User: The target is the anti-anti-sigma regulatory factor from Jiangella.

Target sequence: MSNDVAVQARDFGGCTILTVPGDLDAALADEIRWAASAAESRHVVVDLGRAGSVEPLAATVLVGLHQRIHARGGGVCVVTRDLGVRAQLERSAAGPAPRCYTEIGDALEASMSERQAGLARLA

Starting nanobody, numbered sequentially along the chain: EVQLVESGGGLVQPGGSLTLSCAASGFTVSDYPMAWYRQAPGKKRELVAAIKKDGGTFYMDSVKGRFTISRDNAKNSVYLQMNSLRAEDTAVYYCARKDFKEDTSLSWGQGTLVTVSS

In silico complex, binder last:
Amino acid sequence: MSNDVAVQARDFGGCTILTVPGDLDAALADEIRWAASAAESRHVVVDLGRAGSVEPLAATVLVGLHQRIHARGGGVCVVTRDLGVRAQLERSAAGPAPRCYTEIGDALEASMSERQAGLARLA
Amino acid sequence: EVQLVESGGGLVQPGGSLTLSCAASGFTVSDYPMAWYRQAPGKKRELVAAIKKDGGTFYMDSVKGRFTISRDNAKNSVYLQMNSLRAEDTAVYYCARKDFKEDTSLSWGQGTLVTVSS
């Protein structure tokens, strides 16, 4: 079974990276919700680097996931170089939207920094 | 060696029921999130149902209320109870293990075919 057809999930630096294998449709958005719910961290990076498009309903799911995690002190960062994907996510948000980065390294750095800031407040 | 063996697929009429089984070896099923995916001919593989380490469950919207995922730790197995089957449930069903510590997070079985047809 090829892993190129499903959302991959791994922990890194206290964050969870979800790698999306192609264009984001409703089925992959459901996988993202499931993978995020199974993850230990509230700091999630969704890598849409292989996506040239995002279905509107899938964008709504992703924004909703961010808002639920954001309310609990975490959040979603998105990796994309596609301005259309970024615009779709912003258009789908009625509240806090996921921050978008063009590089995975920048998204991870931001996600790790938010995690560290949260831990400092709880200490 | 991680192995997942699905069974229980078959031909069933619309409205009928089937139970799929996934026998796991090489790991303890309660230590990992486990899931069922399906793939219909010519379509992308999609998540159907999943169970977390703590026993919490997750279902795709179109199967919610009709399908139930469970596991039996004594038999090291995961099950999918499928009720009120519809033609659109026709697919090869795959059992999967998710491991967040691996770069390739999913391990898969070979699949079992479910055909819903009059």
């Amino acid at each position: 079974m090829s892993n190129d057809v499903a959302v991959q999930a791994r922990d890194f630096g206290g964050c969870t990276i979800l790698t999306v294998p192609g264009d984001l449709d409703a089925a992959l958005a459901d996988e993202i919700r499931w993978a995020a719910s199974a993850a230990e961290s509230r700091h999630v990076v969704v890598d849409l680097g292989r996506a040239g498009s995002v279905e509107p309903l899938a964008a709504t799911v992703l924004v909703g996931l961010h808002q639920r995690i954001h309310a609990r002190g975490g959040g979603v960062c998105v990796v994309t170089r596609d301005l259309g994907v970024r615009a779709q996510l912003e258009r789908s948000a009625a509240g806090p939207a996921p921050r978008c980065y063009t590089e995975i390294g920048d998204a991870l750095e931001a996600s790790m920094s938010e995690r560290q800031a949260g831990l400092a407040r709880l200490a | 060696e991680v192995q997942l063996v699905e069974s229980g697929g078959g031909l069933v009429q619309p409205g009928g029921s089937l139970t799929l089984s996934c026998a796991a070896s090489g790991f303890t099923v309660s230590d990992y999130p486990m899931a069922w995916y399906r793939q219909a001919p010519g379509k992308k593989r999609e998540l159907v149902a999943a169970i977390k380490k703590d026993g919490g469950t997750f279902y795709m919207d179109s199967v919610k209320g009709r399908f139930t995922i469970s596991r039996d730790n004594a038999k090291n197995s995961v099950y999918l109870q499928m009720n009120s089957l519809r033609a659109e449930d026709t697919a090869v069903y795959y059992c999967a293990r998710k491991d967040f510590k691996e770069d390739t997070s999913l391990s898969w079985g070979q699949g079992t075919l479910v055909t819903v047809s009059s």

Expert: All structures and binding outcomes here are computed predictions, not measurements.

User: The first trial changes the binder from F to L at position 100, D to Y at position 103 and L to V at position 106. Sort it into one of three bins: stronger binder, weaker binder, or no change.

Expert: A much weaker binder, as predicted. In the starting CDR3 loop, F100 rests against target A9, T16, A38 and A39 and shares a backbone hydrogen bond with target D11. Binder D103 forms a salt bridge with target R10, while binder L106 makes only glancing contact. Losing an aromatic ring and a charge pair could both matter, but the variant has no reliable pose to inspect. The starting design remains the baseline.

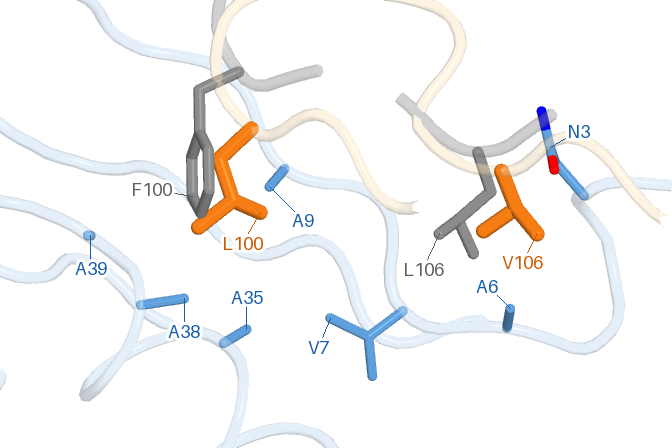
F to L at position 100 and L to V at position 106, with old side chains gray, new ones orange and target residues, including A6, A9 and A38, blue. Dashes in these pictures mark polar contacts in a single prediction; the text goes by what most predictions agree on, which may be fewer bonds.

User: How do D to N at position 99, E to K at position 102 and T to M at position 104 look for binding?

Expert: Poor; predicted binding deteriorates sharply, so the baseline stays. Binder D99 and E102 only graze target A9, with E102 also near target R10, and binder T104 leans on target N3. The variant cannot be placed confidently. Removing two negative charges and adding a positive one near an arginine may be costly, though the methionine could also contribute.

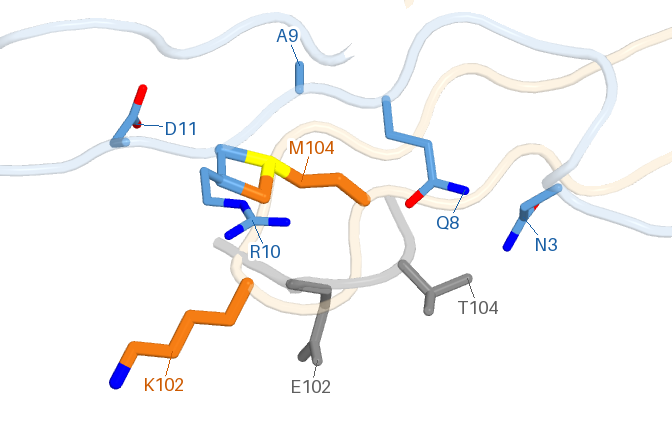
T to M at position 104 and E to K at position 102, with target N3, Q8, A9, R10 and D11.

User: State whether A to R at position 50, F to L at position 58 and F to Y at position 100 are favourable or unfavourable together.

Expert: Strongly unfavourable in the prediction, and none is kept. In the binder's CDR2 loop, A50 sits against target W34, and F58 covers target R33 and W34. No dependable complex emerges with the changes. A long, charged arginine may not fit where a methyl group meets tryptophan, but both phenylalanines change too.

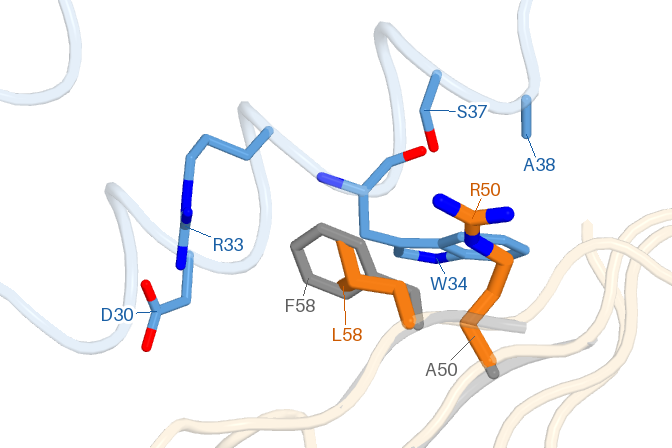
F to L at position 58 and A to R at position 50, overlaid on the baseline pose beside target R33 and W34.

User: Which bin takes K to R at position 52, K to L at position 98 and E to S at position 102: stronger, weaker or no change?

Expert: A much stronger predicted binder, and this becomes the baseline. Binder R52 lies against target W34 and A38, as the lysine does. Binder K98 presses on target W34, whereas L98 only brushes it, and binder S102 stays in faint contact with target R10. Binder T104 also loses its packing against target N3, and binder S105 its backbone hydrogen bond to target Q8.

These contacts do not explain the gain. Arginine's flat charged group may suit the tryptophan ring, and leucine may be easier to bury than lysine, but no single change can take the credit.

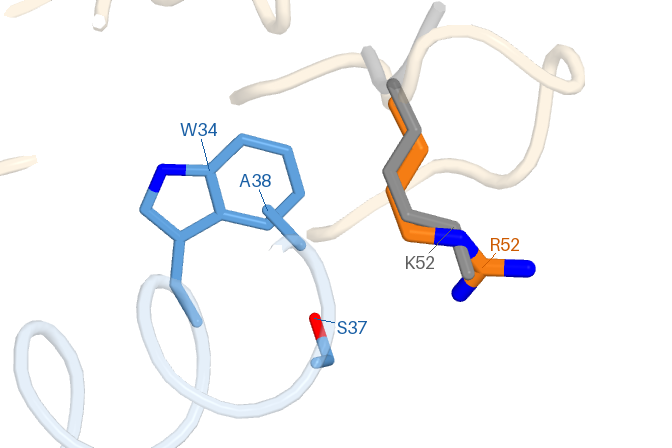
K to R at position 52, with target W34, S37 and A38.

User: How does binding look with A to L at position 50, R to M at position 52 and S to V at position 105?

Expert: Poor; modelled binding falls steeply, and the baseline holds. Binder A50 and R52 both meet target W34, while binder S105 hydrogen-bonds to target Q8 and the backbone of target A9. The variant's pose is uncertain. Valine has no hydroxyl for such bonds, and the other changes may disturb the fit around the tryptophan.

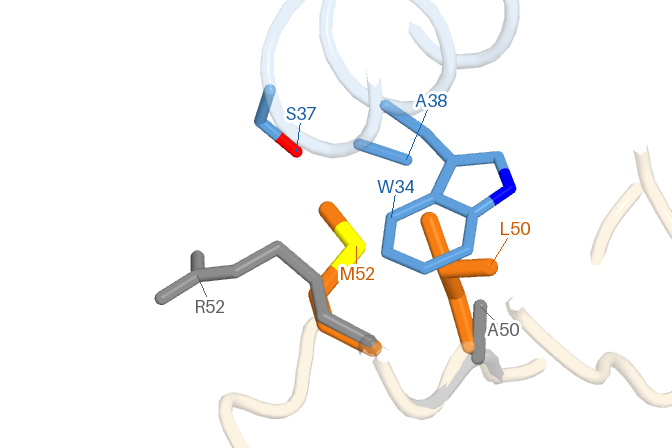
R to M at position 52 and A to L at position 50, overlaid on the baseline pose beside target W34, S37 and A38.

User: Is L to S at position 106, alone, favourable or unfavourable?

Expert: Highly unfavourable for predicted binding, so leucine stays. Binder L106 only skims target N3, A6, V7 and Q8, yet with serine the complex has no convincing arrangement. Such light contacts do not account for the loss. The leucine may instead support the shape of CDR3.

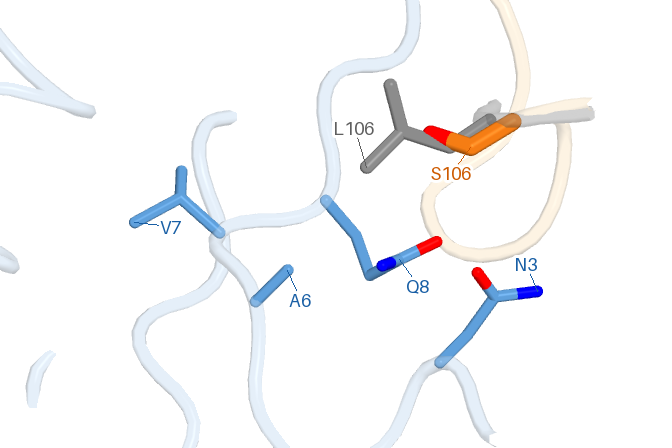
L to S at position 106, overlaid on the baseline pose beside target N3, A6, V7 and Q8.

User: Sort F to Y at position 58, S to D at position 105 and L to I at position 106: stronger, weaker or no change?

Expert: Much weaker by prediction, leaving the baseline as it is. Binder F58 lies along target D30, R33 and W34, and binder S105 bonds to the target strand at Q8 and A9. The variant has no trustworthy pose. Aspartate cannot replace serine's hydroxyl as a hydrogen bond donor, which is one possible cause, and position 106 is already known to be sensitive.

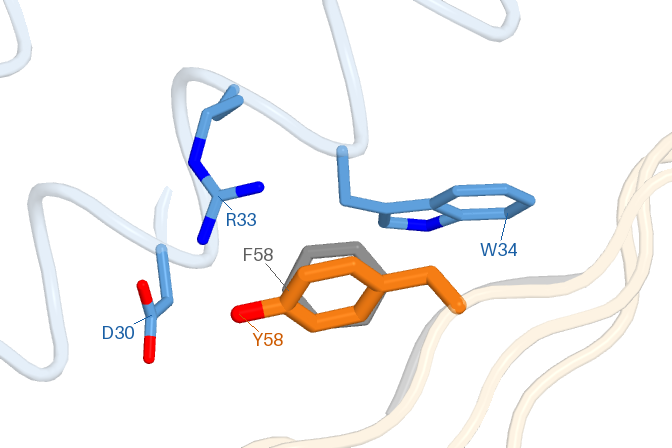
F to Y at position 58, overlaid on the baseline pose beside target D30, R33 and W34.

User: How do F to T at position 100, D to Y at position 103 and L to G at position 106 look?

Expert: Poor; computed binding drops heavily, and all three are discarded. The new contacts are unresolved, but threonine is probably too small to cover the alanine-rich target patch under binder F100. Tyrosine cannot keep the salt bridge to target R10, and glycine may loosen the loop.

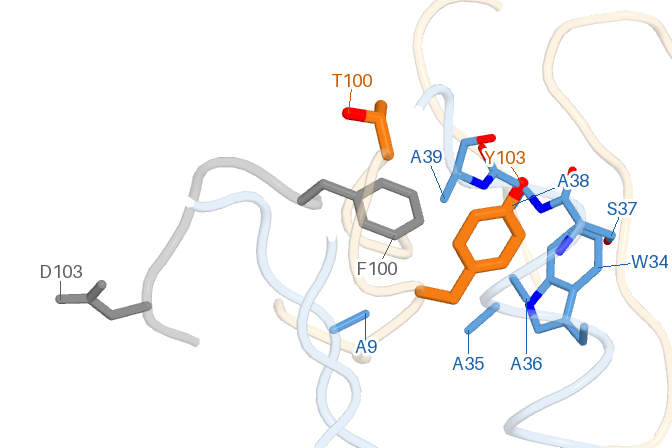
F to T at position 100 and D to Y at position 103, overlaid on the baseline pose with target A9, W34, A38 and A39.

User: State whether F to Y at position 58, T to N at position 104 and S to T at position 105 are favourable or unfavourable.

Expert: Very unfavourable as modelled, so the baseline stands. Binder F58 rests on the target helix, binder T104 grazes target N3 and Q8, and binder S105 fits against target A9. The variant settles into no clear pose. An extra hydroxyl at 58 or methyl at 105 might crowd a close fit, but this trial cannot separate the three changes.

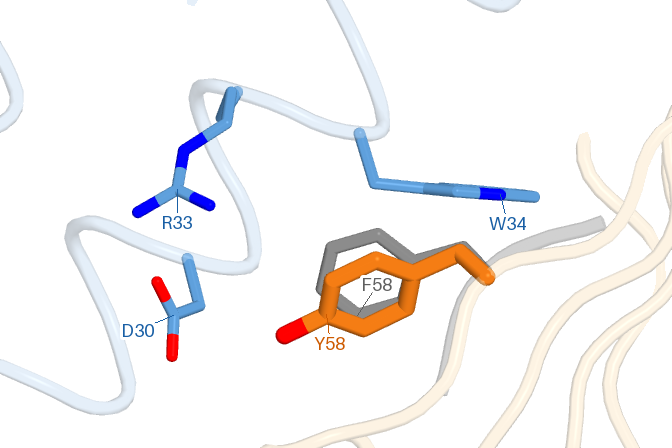
F to Y at position 58, with target D30, R33 and W34.

User: Stronger, weaker or no change for R to P at position 52, F to W at position 58 and F to Y at position 100?

Expert: Far weaker in the prediction, and nothing carries forward. Binder R52 and F58 both contact target W34, and binder F100 covers a largely nonpolar patch. Their replacements cannot be located reliably. Proline may distort CDR2, and the larger aromatics may overfill spaces that suit phenylalanine.

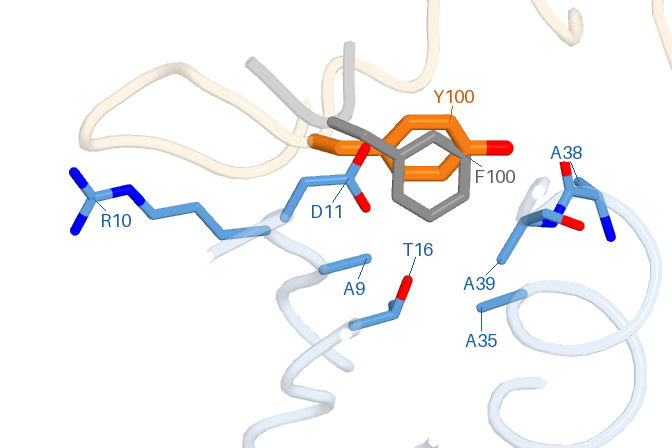
F to Y at position 100, overlaid on the baseline pose beside target A9, D11, T16, A38 and A39.

User: How does binding look with I to L at position 51, L to D at position 98 and D to E at position 103?

Expert: Poor; it is expected to deteriorate greatly, so the baseline remains. Binder I51 and L98 lightly touch target W34, and binder D103 pairs with target R10. With no credible new pose, the cause is open. Aspartate at 98 may put a charge in nonpolar surroundings, and glutamate's extra length may misalign the salt bridge.

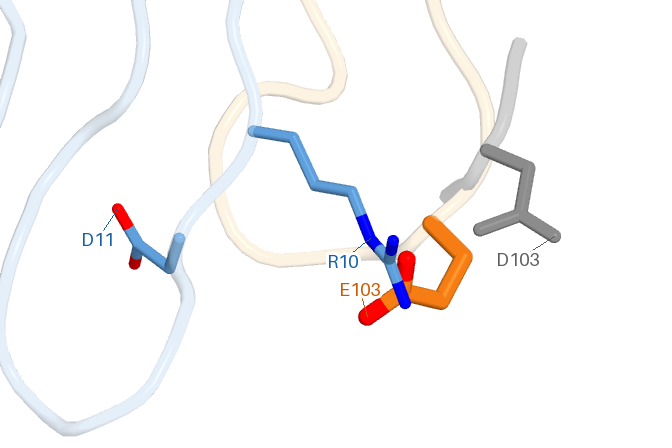
D to E at position 103, overlaid on the baseline pose beside target R10 and D11.

User: Are P to L at position 33, F to S at position 58 and S to E at position 102 favourable or unfavourable?

Expert: Strongly unfavourable for computed binding, and they are dropped. Binder P33, in CDR1, nestles against target W34 and A38, and binder F58 meets the same helix. The variant's placement is unclear. Serine would give up the ring's broad surface, while leucine could reshape CDR1. Position 102 returns to its starting residue, with an unknown share in the result.

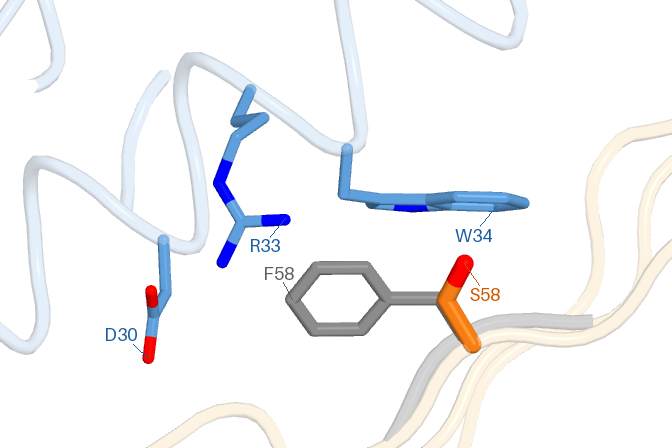
F to S at position 58, overlaid on the baseline pose beside target D30, R33 and W34.

User: Sort S to D at position 105 on its own: stronger, weaker or no change?

Expert: A much weaker predicted binder, so serine stays. Binder S105 hydrogen-bonds to target Q8 and the backbone of target A9, whereas the aspartate variant finds no reliable pose. A larger, charged group that cannot donate a hydrogen bond probably fits badly against this strand. This change alone could account for the earlier loss in which it appears, though that does not clear its companions.

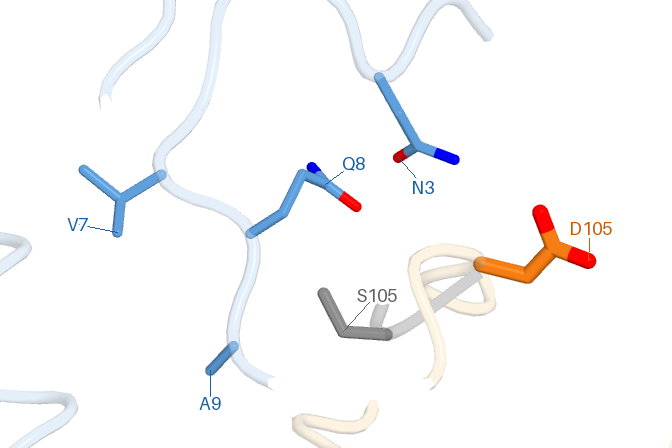
S to D at position 105, overlaid on the baseline pose beside target N3, V7, Q8 and A9.

User: How do I to Q at position 51, L to Y at position 98 and F to H at position 100 look?

Expert: Poor; modelled binding worsens greatly, and the baseline is unchanged. Binder I51 and L98 barely reach the target, while binder F100 spans target strand and helix residues. No firm new contacts can be assigned. Histidine is smaller and more polar than phenylalanine and may suit that patch less, while tyrosine may crowd it.

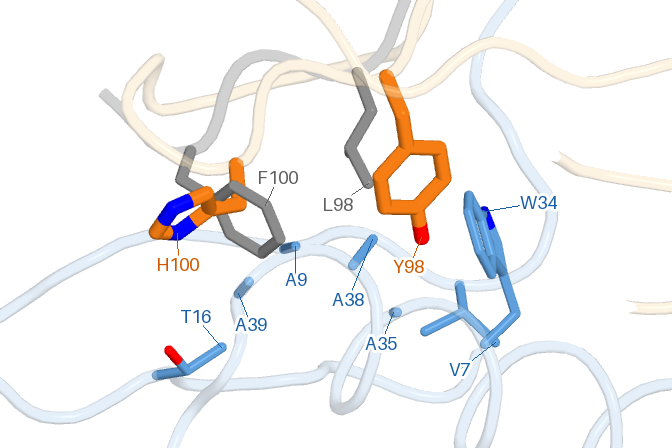
F to H at position 100 and L to Y at position 98, with target A9, T16, W34 and A38.

User: State whether P to Y at position 33, K to R at position 53 and S to R at position 105 are favourable or unfavourable.

Expert: Very unfavourable by prediction, so none is adopted. Binder K53 forms a salt bridge with target E40, which arginine could in principle keep. Binder P33 and S105 are compact residues close to target W34 and A9 respectively, so added bulk there seems the likelier problem, although the variant gives no dependable structure to check.

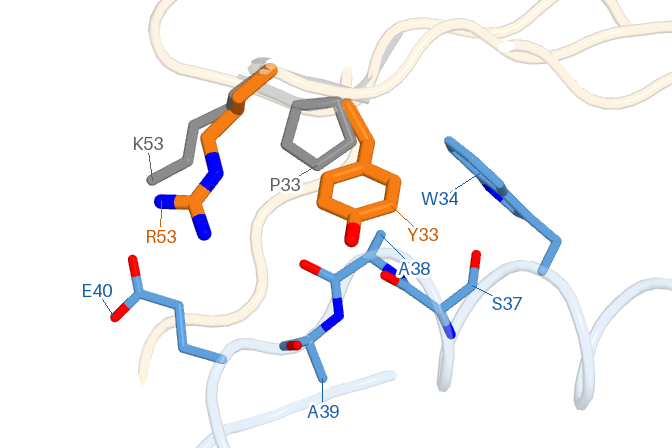
P to Y at position 33 and K to R at position 53, overlaid on the baseline pose beside target W34, A38 and E40.

User: Which bin fits P to M at position 33, F to L at position 58 and L to N at position 106?

Expert: Weaker binder, by a wide predicted margin, and the baseline holds. Binder P33 and F58 both flank target W34, and the variant cannot be positioned with confidence. Flexible chains may replace those rings poorly. Asparagine also makes position 106 polar, echoing the loss with serine there.

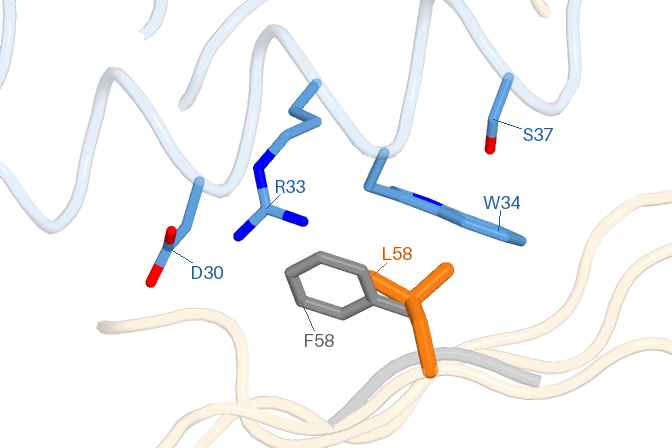
F to L at position 58, overlaid on the baseline pose beside target D30, R33, W34 and S37.

User: How does T to N at position 104 look by itself?

Expert: Promising: predicted binding improves, and this becomes the baseline. Binder N104 only grazes target N3 and Q8, just as threonine does, but neighbouring S105 regains its backbone hydrogen bond to target Q8. Asparagine may let the loop lie better along the strand. The earlier loss involving this change therefore probably reflects tyrosine at 58, threonine at 105 or the combination.

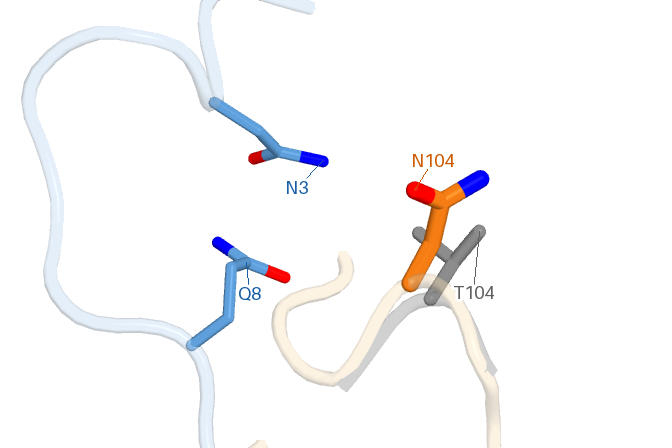
T to N at position 104, with target N3 and Q8.

User: Are F to Y at position 58, K to W at position 101 and S to F at position 105 favourable or unfavourable?

Expert: Strongly unfavourable in the prediction, so the baseline stays. Binder F58 lines the target helix, binder K101 just reaches target D11, and binder S105 bonds to target Q8 and A9. The variant has no convincing pose. Phenylalanine at 105 removes the hydroxyl and adds bulk, a plausible cause that this trial does not isolate.

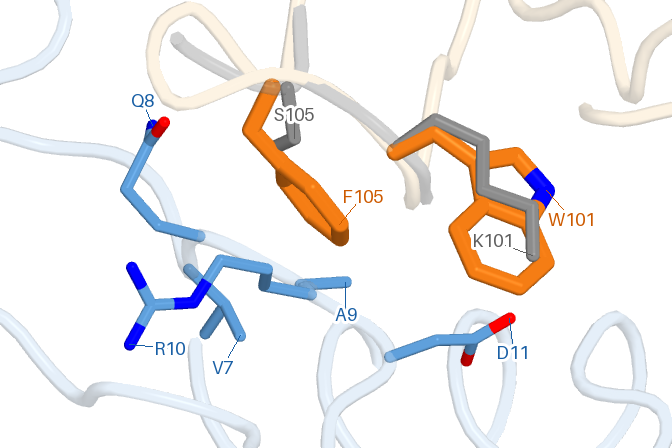
S to F at position 105 and K to W at position 101, overlaid on the baseline pose beside target Q8, A9, R10 and D11.

User: Which design is best overall?

Expert: The current baseline, predicted to bind far better than the start, with a confidently modelled interface. It carries K to R at position 52, K to L at position 98, E to S at position 102 and T to N at position 104.

Final sequence: EVQLVESGGGLVQPGGSLTLSCAASGFTVSDYPMAWYRQAPGKKRELVAAIRKDGGTFYMDSVKGRFTISRDNAKNSVYLQMNSLRAEDTAVYYCARLDFKSDNSLSWGQGTLVTVSS

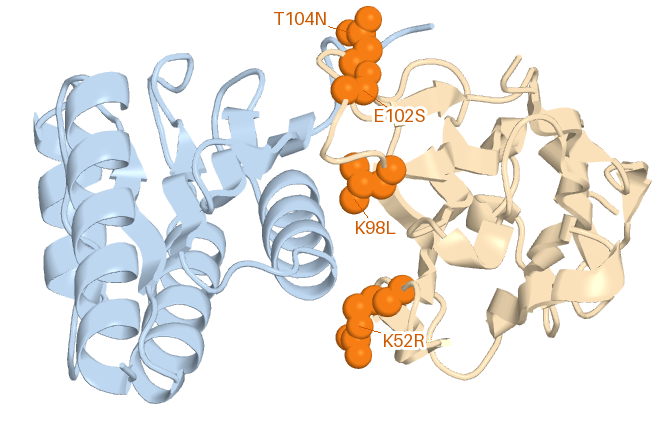
The whole final complex, with the target pale blue, the binder pale orange and side chains that differ from the start as orange spheres.

User: What does this target want from a binder?

Expert: The predictions favour a close fit around target W34, with compact binder residues at P33 and A50, an aromatic ring at F58 and the long side chain of R52. From the binder's framework, Y37 and L47 meet target E31, and W108 holds the target's N-terminal loop.

Along the target strand, they favour binder F100 for nonpolar packing and a backbone bond to target D11, and a small hydroxyl side chain at binder 105 for target Q8 and A9. Complementary charges pair binder D103 with target R10 and binder K53 with target E40. Binder N104 and L106 matter despite little contact, perhaps by shaping the loop.

The clearest things to avoid are aspartate at 105 and serine at 106, each very damaging to predicted binding alone. Adding bulk at 33, 50 or 105, or replacing binder F58, F100 or D103, also looks risky, though that evidence comes only from combined changes.